Changes to a minibinder against an Alicyclobacillus YlbF family regulator

The target was a YlbF family regulator from Alicyclobacillus.

Target sequence: MNPYDKARELAQSIQSSEVARRLKDTKERIEQDSSTLAVLQEYRYREWELQTKLVDGQELTEAERESIDKLRNMVQSNPDIAVYLEAERQLTVMLMDIQDILSQTMDEFVFSHPGETDTAELD

Starting binder sequence: MSEEEKAERAQERIIELSRELIELMERERDPLVLWLEAVRKGREVVRLLKKYGPDSLDVQASADFFRELFAEAMKKVAKLAEEAMQ

Folding the sequences together gives this model.
Amino acid sequence: MNPYDKARELAQSIQSSEVARRLKDTKERIEQDSSTLAVLQEYRYREWELQTKLVDGQELTEAERESIDKLRNMVQSNPDIAVYLEAERQLTVMLMDIQDILSQTMDEFVFSHPGETDTAELD
Amino acid sequence: MSEEEKAERAQERIIELSRELIELMERERDPLVLWLEAVRKGREVVRLLKKYGPDSLDVQASADFFRELFAEAMKKVAKLAEEAMQ
């Protein structure tokens, strides 16, 4: 069994998935409507700014919260954007689950780091 | 605890995991350790995204930000692995 051939097959499976098809189809429709594209681009830019502030430990101002809430309402009310964002969420889950599957193979082949305590598995 | 309060805690946890991933990428030079630790953090993000993402745009947005950081971490894993082969 050749793992590189299996990896290529996996990539094809992802590309042919229903999630990938929905992403491609909605992306193409959004790109053909400049008003819709502009809304999505503004939402992504503002959301990235907001997440950067939150990760830095800052809080959003009332004005910033109101601005992002307005953009979220706009993106959720647009059918193509709403489908695109949901498909993107589903693809995120799929890709990260696949990475988890791959990482589990290393558990069988590596030793634990010296001194490492597996506290993340304690309840 | 209300469902809204649980989603807020989930978002806060995802933000913390993003902060931890940034720190990990800045300090870790071993591509295998970076990969495995990034995946462990991603496992928790996915768990929270599956549970709270459908009903919380805040959770989904924070998970999307983590995903972009995760993609950067995977590119750094590849770069570190290439450097180790030299």

All structures and binding effects described here were computed, and none was measured.

The first mutant combined I15V and F70L. Ile15, in the binder's first helix, rested against target Leu54 and Val55, while Phe70, in its third helix, touched target Met96 and Gln99. The pair was predicted to be neutral, so the starting design remained the running best. Val15 kept the same partners, and Leu70 held Met96 but lost Gln99. Smaller hydrophobic side chains apparently sufficed to cover these patches.

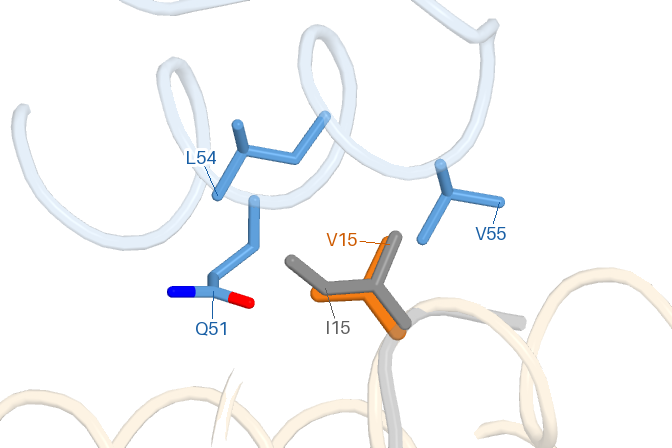
I15V beside target Gln51, Leu54 and Val55, with the old side chain gray, the new one orange and target residues blue. Only one of the repeated predictions is pictured each time, with dashes for its possible hydrogen bonds; the description keeps to bonds found in a majority of the models.

F65Y altered a third-helix ring that lay among target Trp48, Gln51, Thr52 and Val55. This mutant outperformed the starting design in silico and became the running best. Tyr65 retained those neighbors and added a hydrogen bond to Thr52, so the likely benefit was a satisfied hydroxyl at no cost in packing. The binder's second helix also picked up contacts with Leu122 and Asp123 in the target's tail, though these came and went in later mutants.

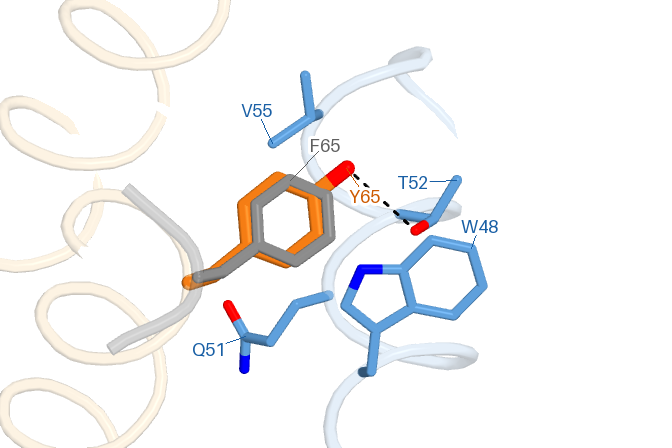
F65Y with target Trp48, Gln51, Thr52 and Val55.

Q60Y replaced a third-helix glutamine that touched and hydrogen-bonded to target Arg89. It ranked worse than the running best and was dropped. Tyr60 still leaned on Arg89 but hydrogen-bonded to target Glu88 instead. Binder Asp64 now sat near the like-charged Glu88, and the tail contacts disappeared. The bulky ring may have unsettled this charged patch.

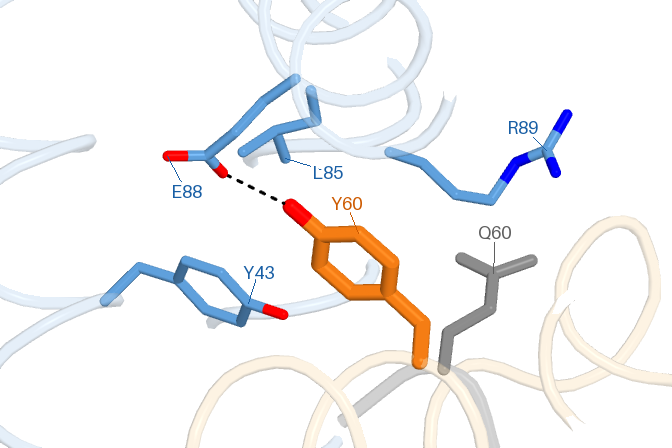
Q60Y with target Tyr43, Leu85, Glu88 and Arg89.

Next came I22L, at a first-helix position that only grazed target Val55. The ranking was essentially unchanged, and Ile22 stayed. Leucine made equally little contact, as might be expected at the rim of an interface. The tail contacts vanished here too, suggesting that they counted for little.

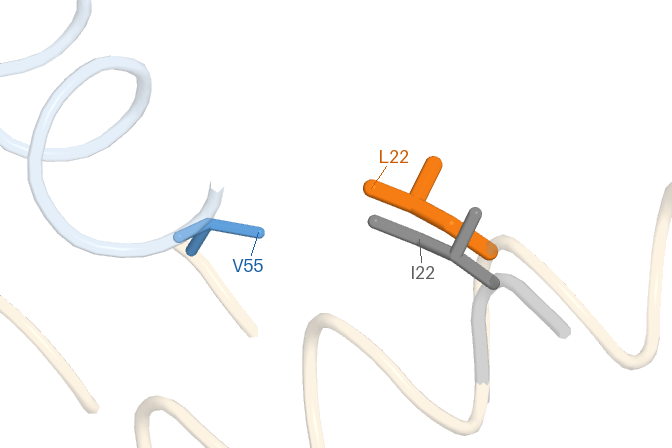
I22L with target Val55.

V33K and R47N were made together in the second helix. Binder Val33 had no consistent target partner, whereas Arg47 formed a salt bridge with Glu121 in the target's tail. The predicted effect was neutral, and neither change was kept. Neither new residue engaged the target steadily. The lost salt bridge seemed dispensable, perhaps because an exposed ion pair with a chain end offers little over contact with water.

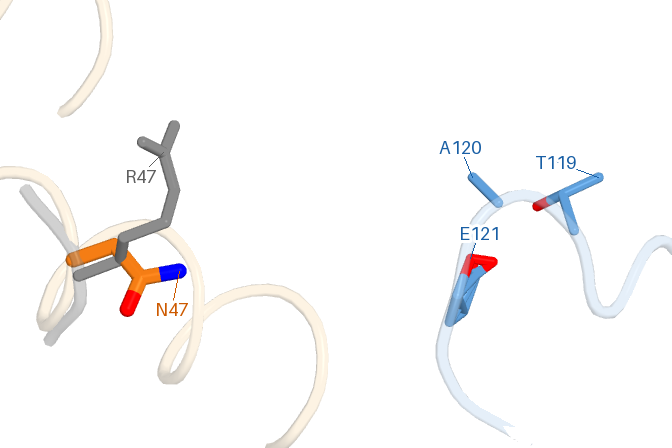
R47N with target Thr119, Ala120 and Glu121.

F70Y returned to the binder phenylalanine that touched target Met96 and Gln99. The change was predicted to be beneficial and joined Tyr65 in the running best. Tyr70 stayed against Met96, gave up Gln99 and showed no new hydrogen bond to the target, while contacts with Asp123 were lost elsewhere. These contacts did not explain the gain.

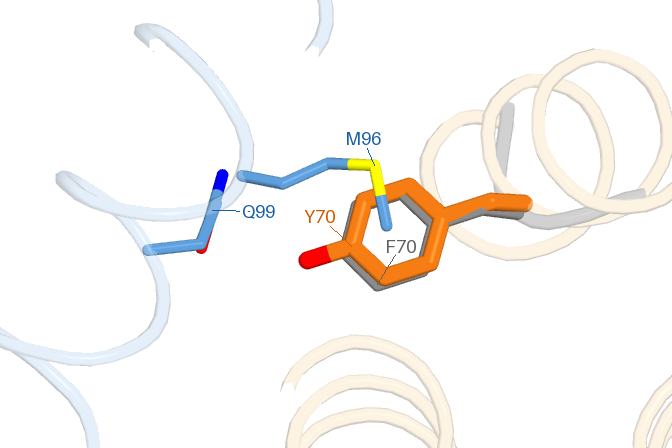
F70Y with target Met96 and Gln99.

L57E put an acid near the start of the third helix, where the binder's leucine lay against target Arg72 and Gln76. It ranked level with the running best and was set aside. Glu57 touched Arg72 without forming a salt bridge and no longer reached Gln76. A nearby opposite charge was apparently not enough to help.

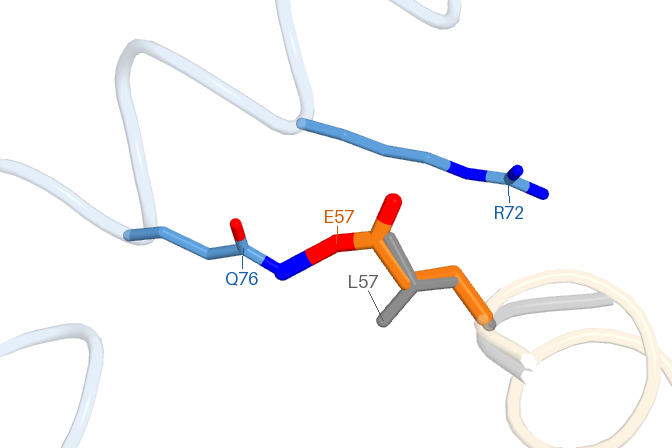
L57E with target Arg72 and Gln76.

L57S replaced the same leucine, and its contacts with target Arg72 and Gln76, with a small polar residue. This too was neutral in silico, so leucine remained. Ser57 kept only the contact with Arg72. Together with the glutamate result, this suggested that the position did not need a hydrophobic side chain.

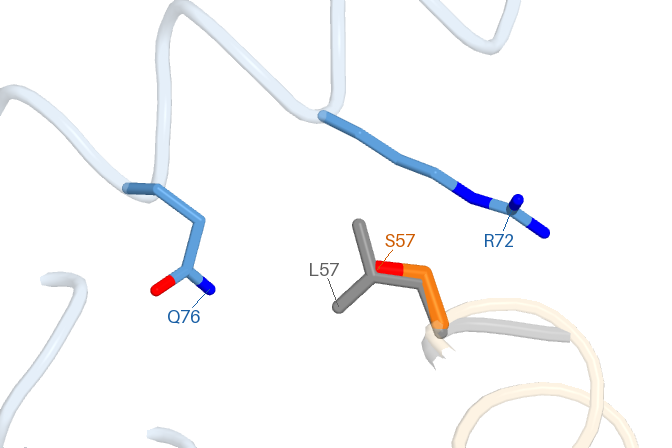
L57S with target Arg72 and Gln76.

The following mutant paired L49V with D58E. Leu49, in the binder's second helix, touched target Arg89, and Asp58, in the third, formed salt bridges with target Arg65 and Arg72. The combination underperformed in silico and was discarded. Val49 had no stable target contact, and Glu58 lost the salt bridges and merely brushed Arg72. Binder Lys50 also lost its salt bridge to target Asp97. Valine was probably too short and glutamate poorly placed despite its unchanged charge, but their effects could not be separated.

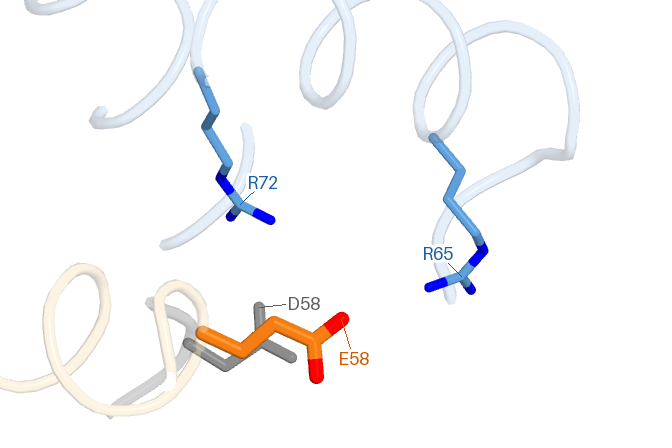
D58E with target Arg65 and Arg72.

I22K introduced a positive charge where the binder's isoleucine just reached target Val55. The mutant ranked neither better nor worse and was not adopted. Lys22 formed a salt bridge with target Asp56, but at this peripheral site the pairing may only have repaid the cost of shedding water and restraining a flexible side chain.

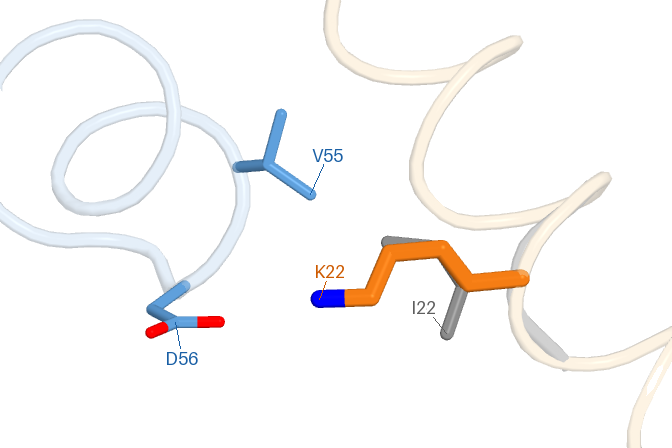
I22K with target Val55 and Asp56.

W35T changed a second-helix tryptophan that hydrogen-bonded to target Gln99 and lay across Leu102, Ser103 and Met106. It was predicted to be strongly deleterious, and tryptophan was retained. Thr35 made only a glancing contact with Ser103. The indole had supplied both a broad nonpolar face and a hydrogen-bond donor, and threonine was probably far too small to provide either at that distance.

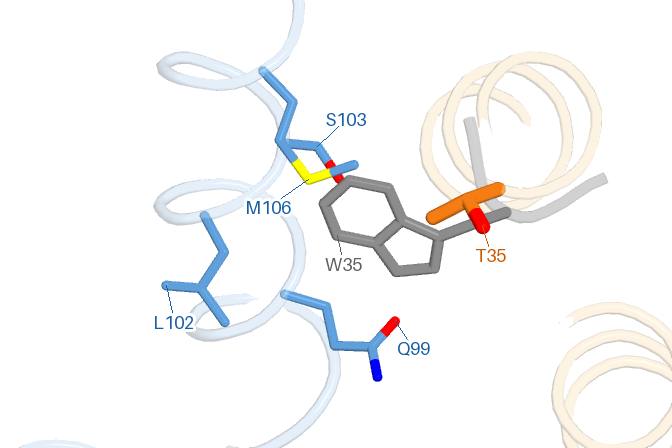
W35T with target Gln99, Leu102, Ser103 and Met106.

Q60I and R67M were then combined in the third helix. Binder Gln60 touched target Arg89. Binder Arg67 contacted target Thr92 and formed a salt bridge with Glu88, but also sat close to the like-charged Arg44. The mutant performed about as well as the running best in silico and was not carried forward. Ile60 stayed against Arg89, while Met67 settled against Arg89, Thr92 and Met96, and binder Val46 gained contact with target Val93. The added nonpolar contact may have been offset by the lost salt bridge or by the change at position 60.

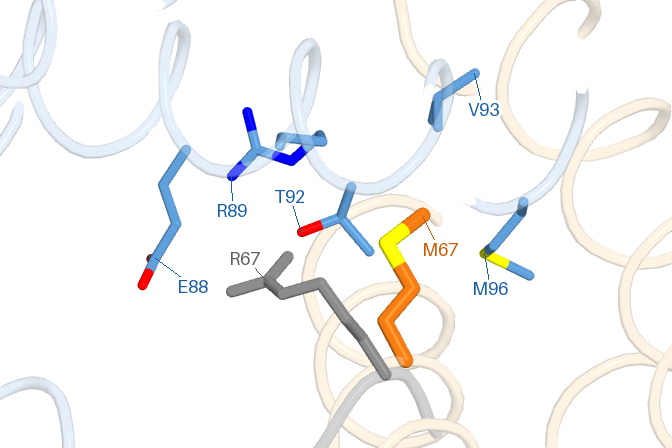
R67M, made alongside Q60I, with target Glu88, Arg89, Thr92, Val93 and Met96.

Another mutant joined L57S to R67M. As before, binder Leu57 had touched target Arg72 and Gln76, and Arg67 had engaged Glu88 and Thr92 near Arg44. This pair ranked better, and both changes entered the running best. Ser57 touched Arg72, Met67 again met Arg89, Thr92 and Met96, and the Val46 contact with Val93 reappeared. Methionine plausibly helped by extending nonpolar packing and removing the repulsion from Arg44. However, L57S had been neutral alone and R67M neutral with Q60I, so the gain could be assigned only to the combination.

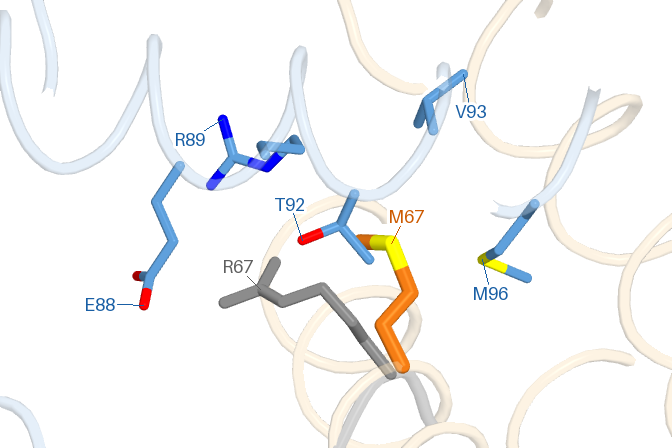
R67M, made alongside L57S, with target Glu88, Arg89, Thr92, Val93 and Met96.

E37K reversed the charge of a second-helix residue that had no lasting contact with the target. No appreciable effect was predicted, and glutamate stayed. Lys37 found no steady partner either, so the acidic residues of the target's tail apparently offered it little.

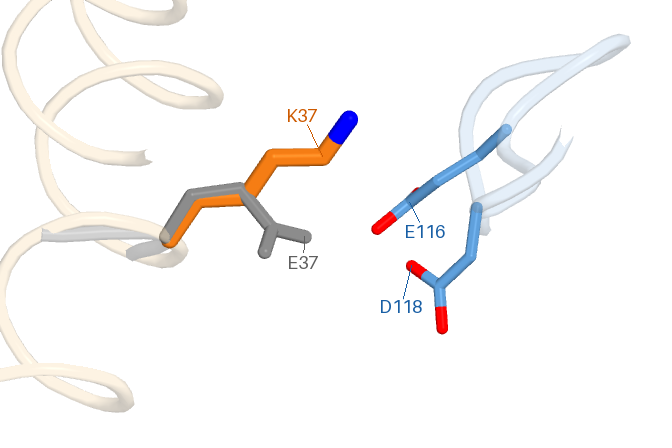
E37K with target Glu116 and Asp118.

R19H replaced a first-helix arginine that lay against target Val55 and hydrogen-bonded to the backbone of Leu54 and Val55. The mutant ranked alongside the running best and was not kept. His19 lost the hydrogen bonds and scarcely reached Val55. Meanwhile, binder Ser18 came against Val55 and Ser57 hydrogen-bonded to target Arg72. Either these contacts compensated or the arginine had contributed little.

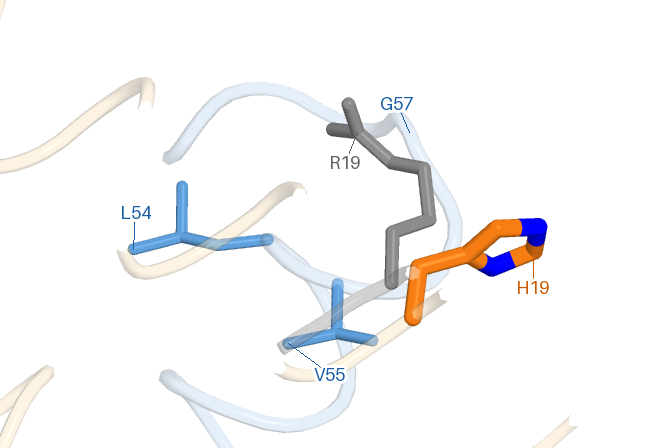
R19H with target Leu54, Val55 and Gly57.

E68M changed a third-helix glutamate that rested on target Trp48. It was predicted to be neutral, leaving the running best as it was. Met68 touched the same tryptophan and gained no other partner. The glutamate's methylene groups may already have provided the useful contact with the ring.

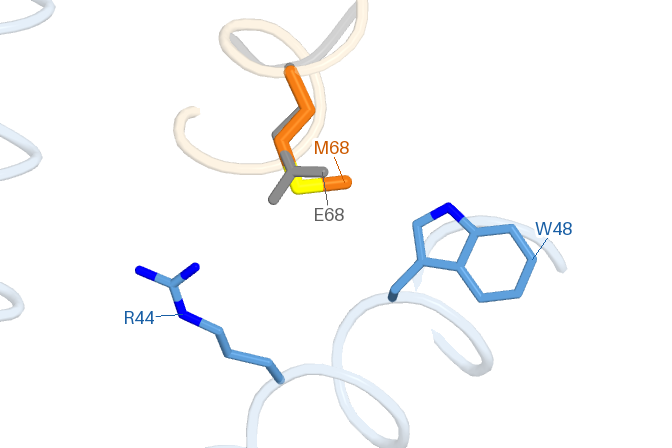
E68M with target Arg44 and Trp48.

The best design overall carried L57S, F65Y, R67M and F70Y. It ranked far better than the starting design, and its interface was predicted with confidence.

Final binder sequence: MSEEEKAERAQERIIELSRELIELMERERDPLVLWLEAVRKGREVVRLLKKYGPDSSDVQASADYFMELYAEAMKKVAKLAEEAMQ

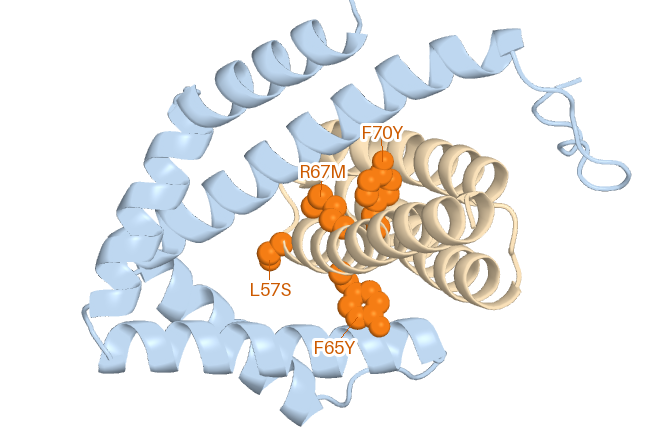
The final complex, with the target pale blue, the binder pale orange and the side chains that differ from the start as orange spheres.

For this target, the predictions favored large side chains laid against its helices. The clearest requirement was binder Trp35, covering target Leu102, Ser103 and Met106 and hydrogen-bonding to Gln99. Tyrosine was preferred over phenylalanine at binder position 65, where it lay beside Trp48 and hydrogen-bonded to Thr52, and at position 70, against Met96. Met67, in combination with Ser57, added to a nonpolar group around target Thr92, Val93 and Met96 that included binder Val46 and Phe66.

The models also favored keeping Leu49 against target Arg89 and Asp58 paired with target Arg65 and Arg72, although these were tested only together. Salt bridges from binder Arg43 to target Asp100 and from Lys50 to Asp97 were present in the final model but were never tested directly. The changes to avoid, according to the predictions, were a small residue at position 35, tyrosine at position 60, and L49V with D58E. Binder positions 15, 19, 22, 33, 37, 47 and 68 tolerated the changes tried, and neither a new salt bridge at the rim nor contacts with the target's tail brought any clear gain in predicted binding.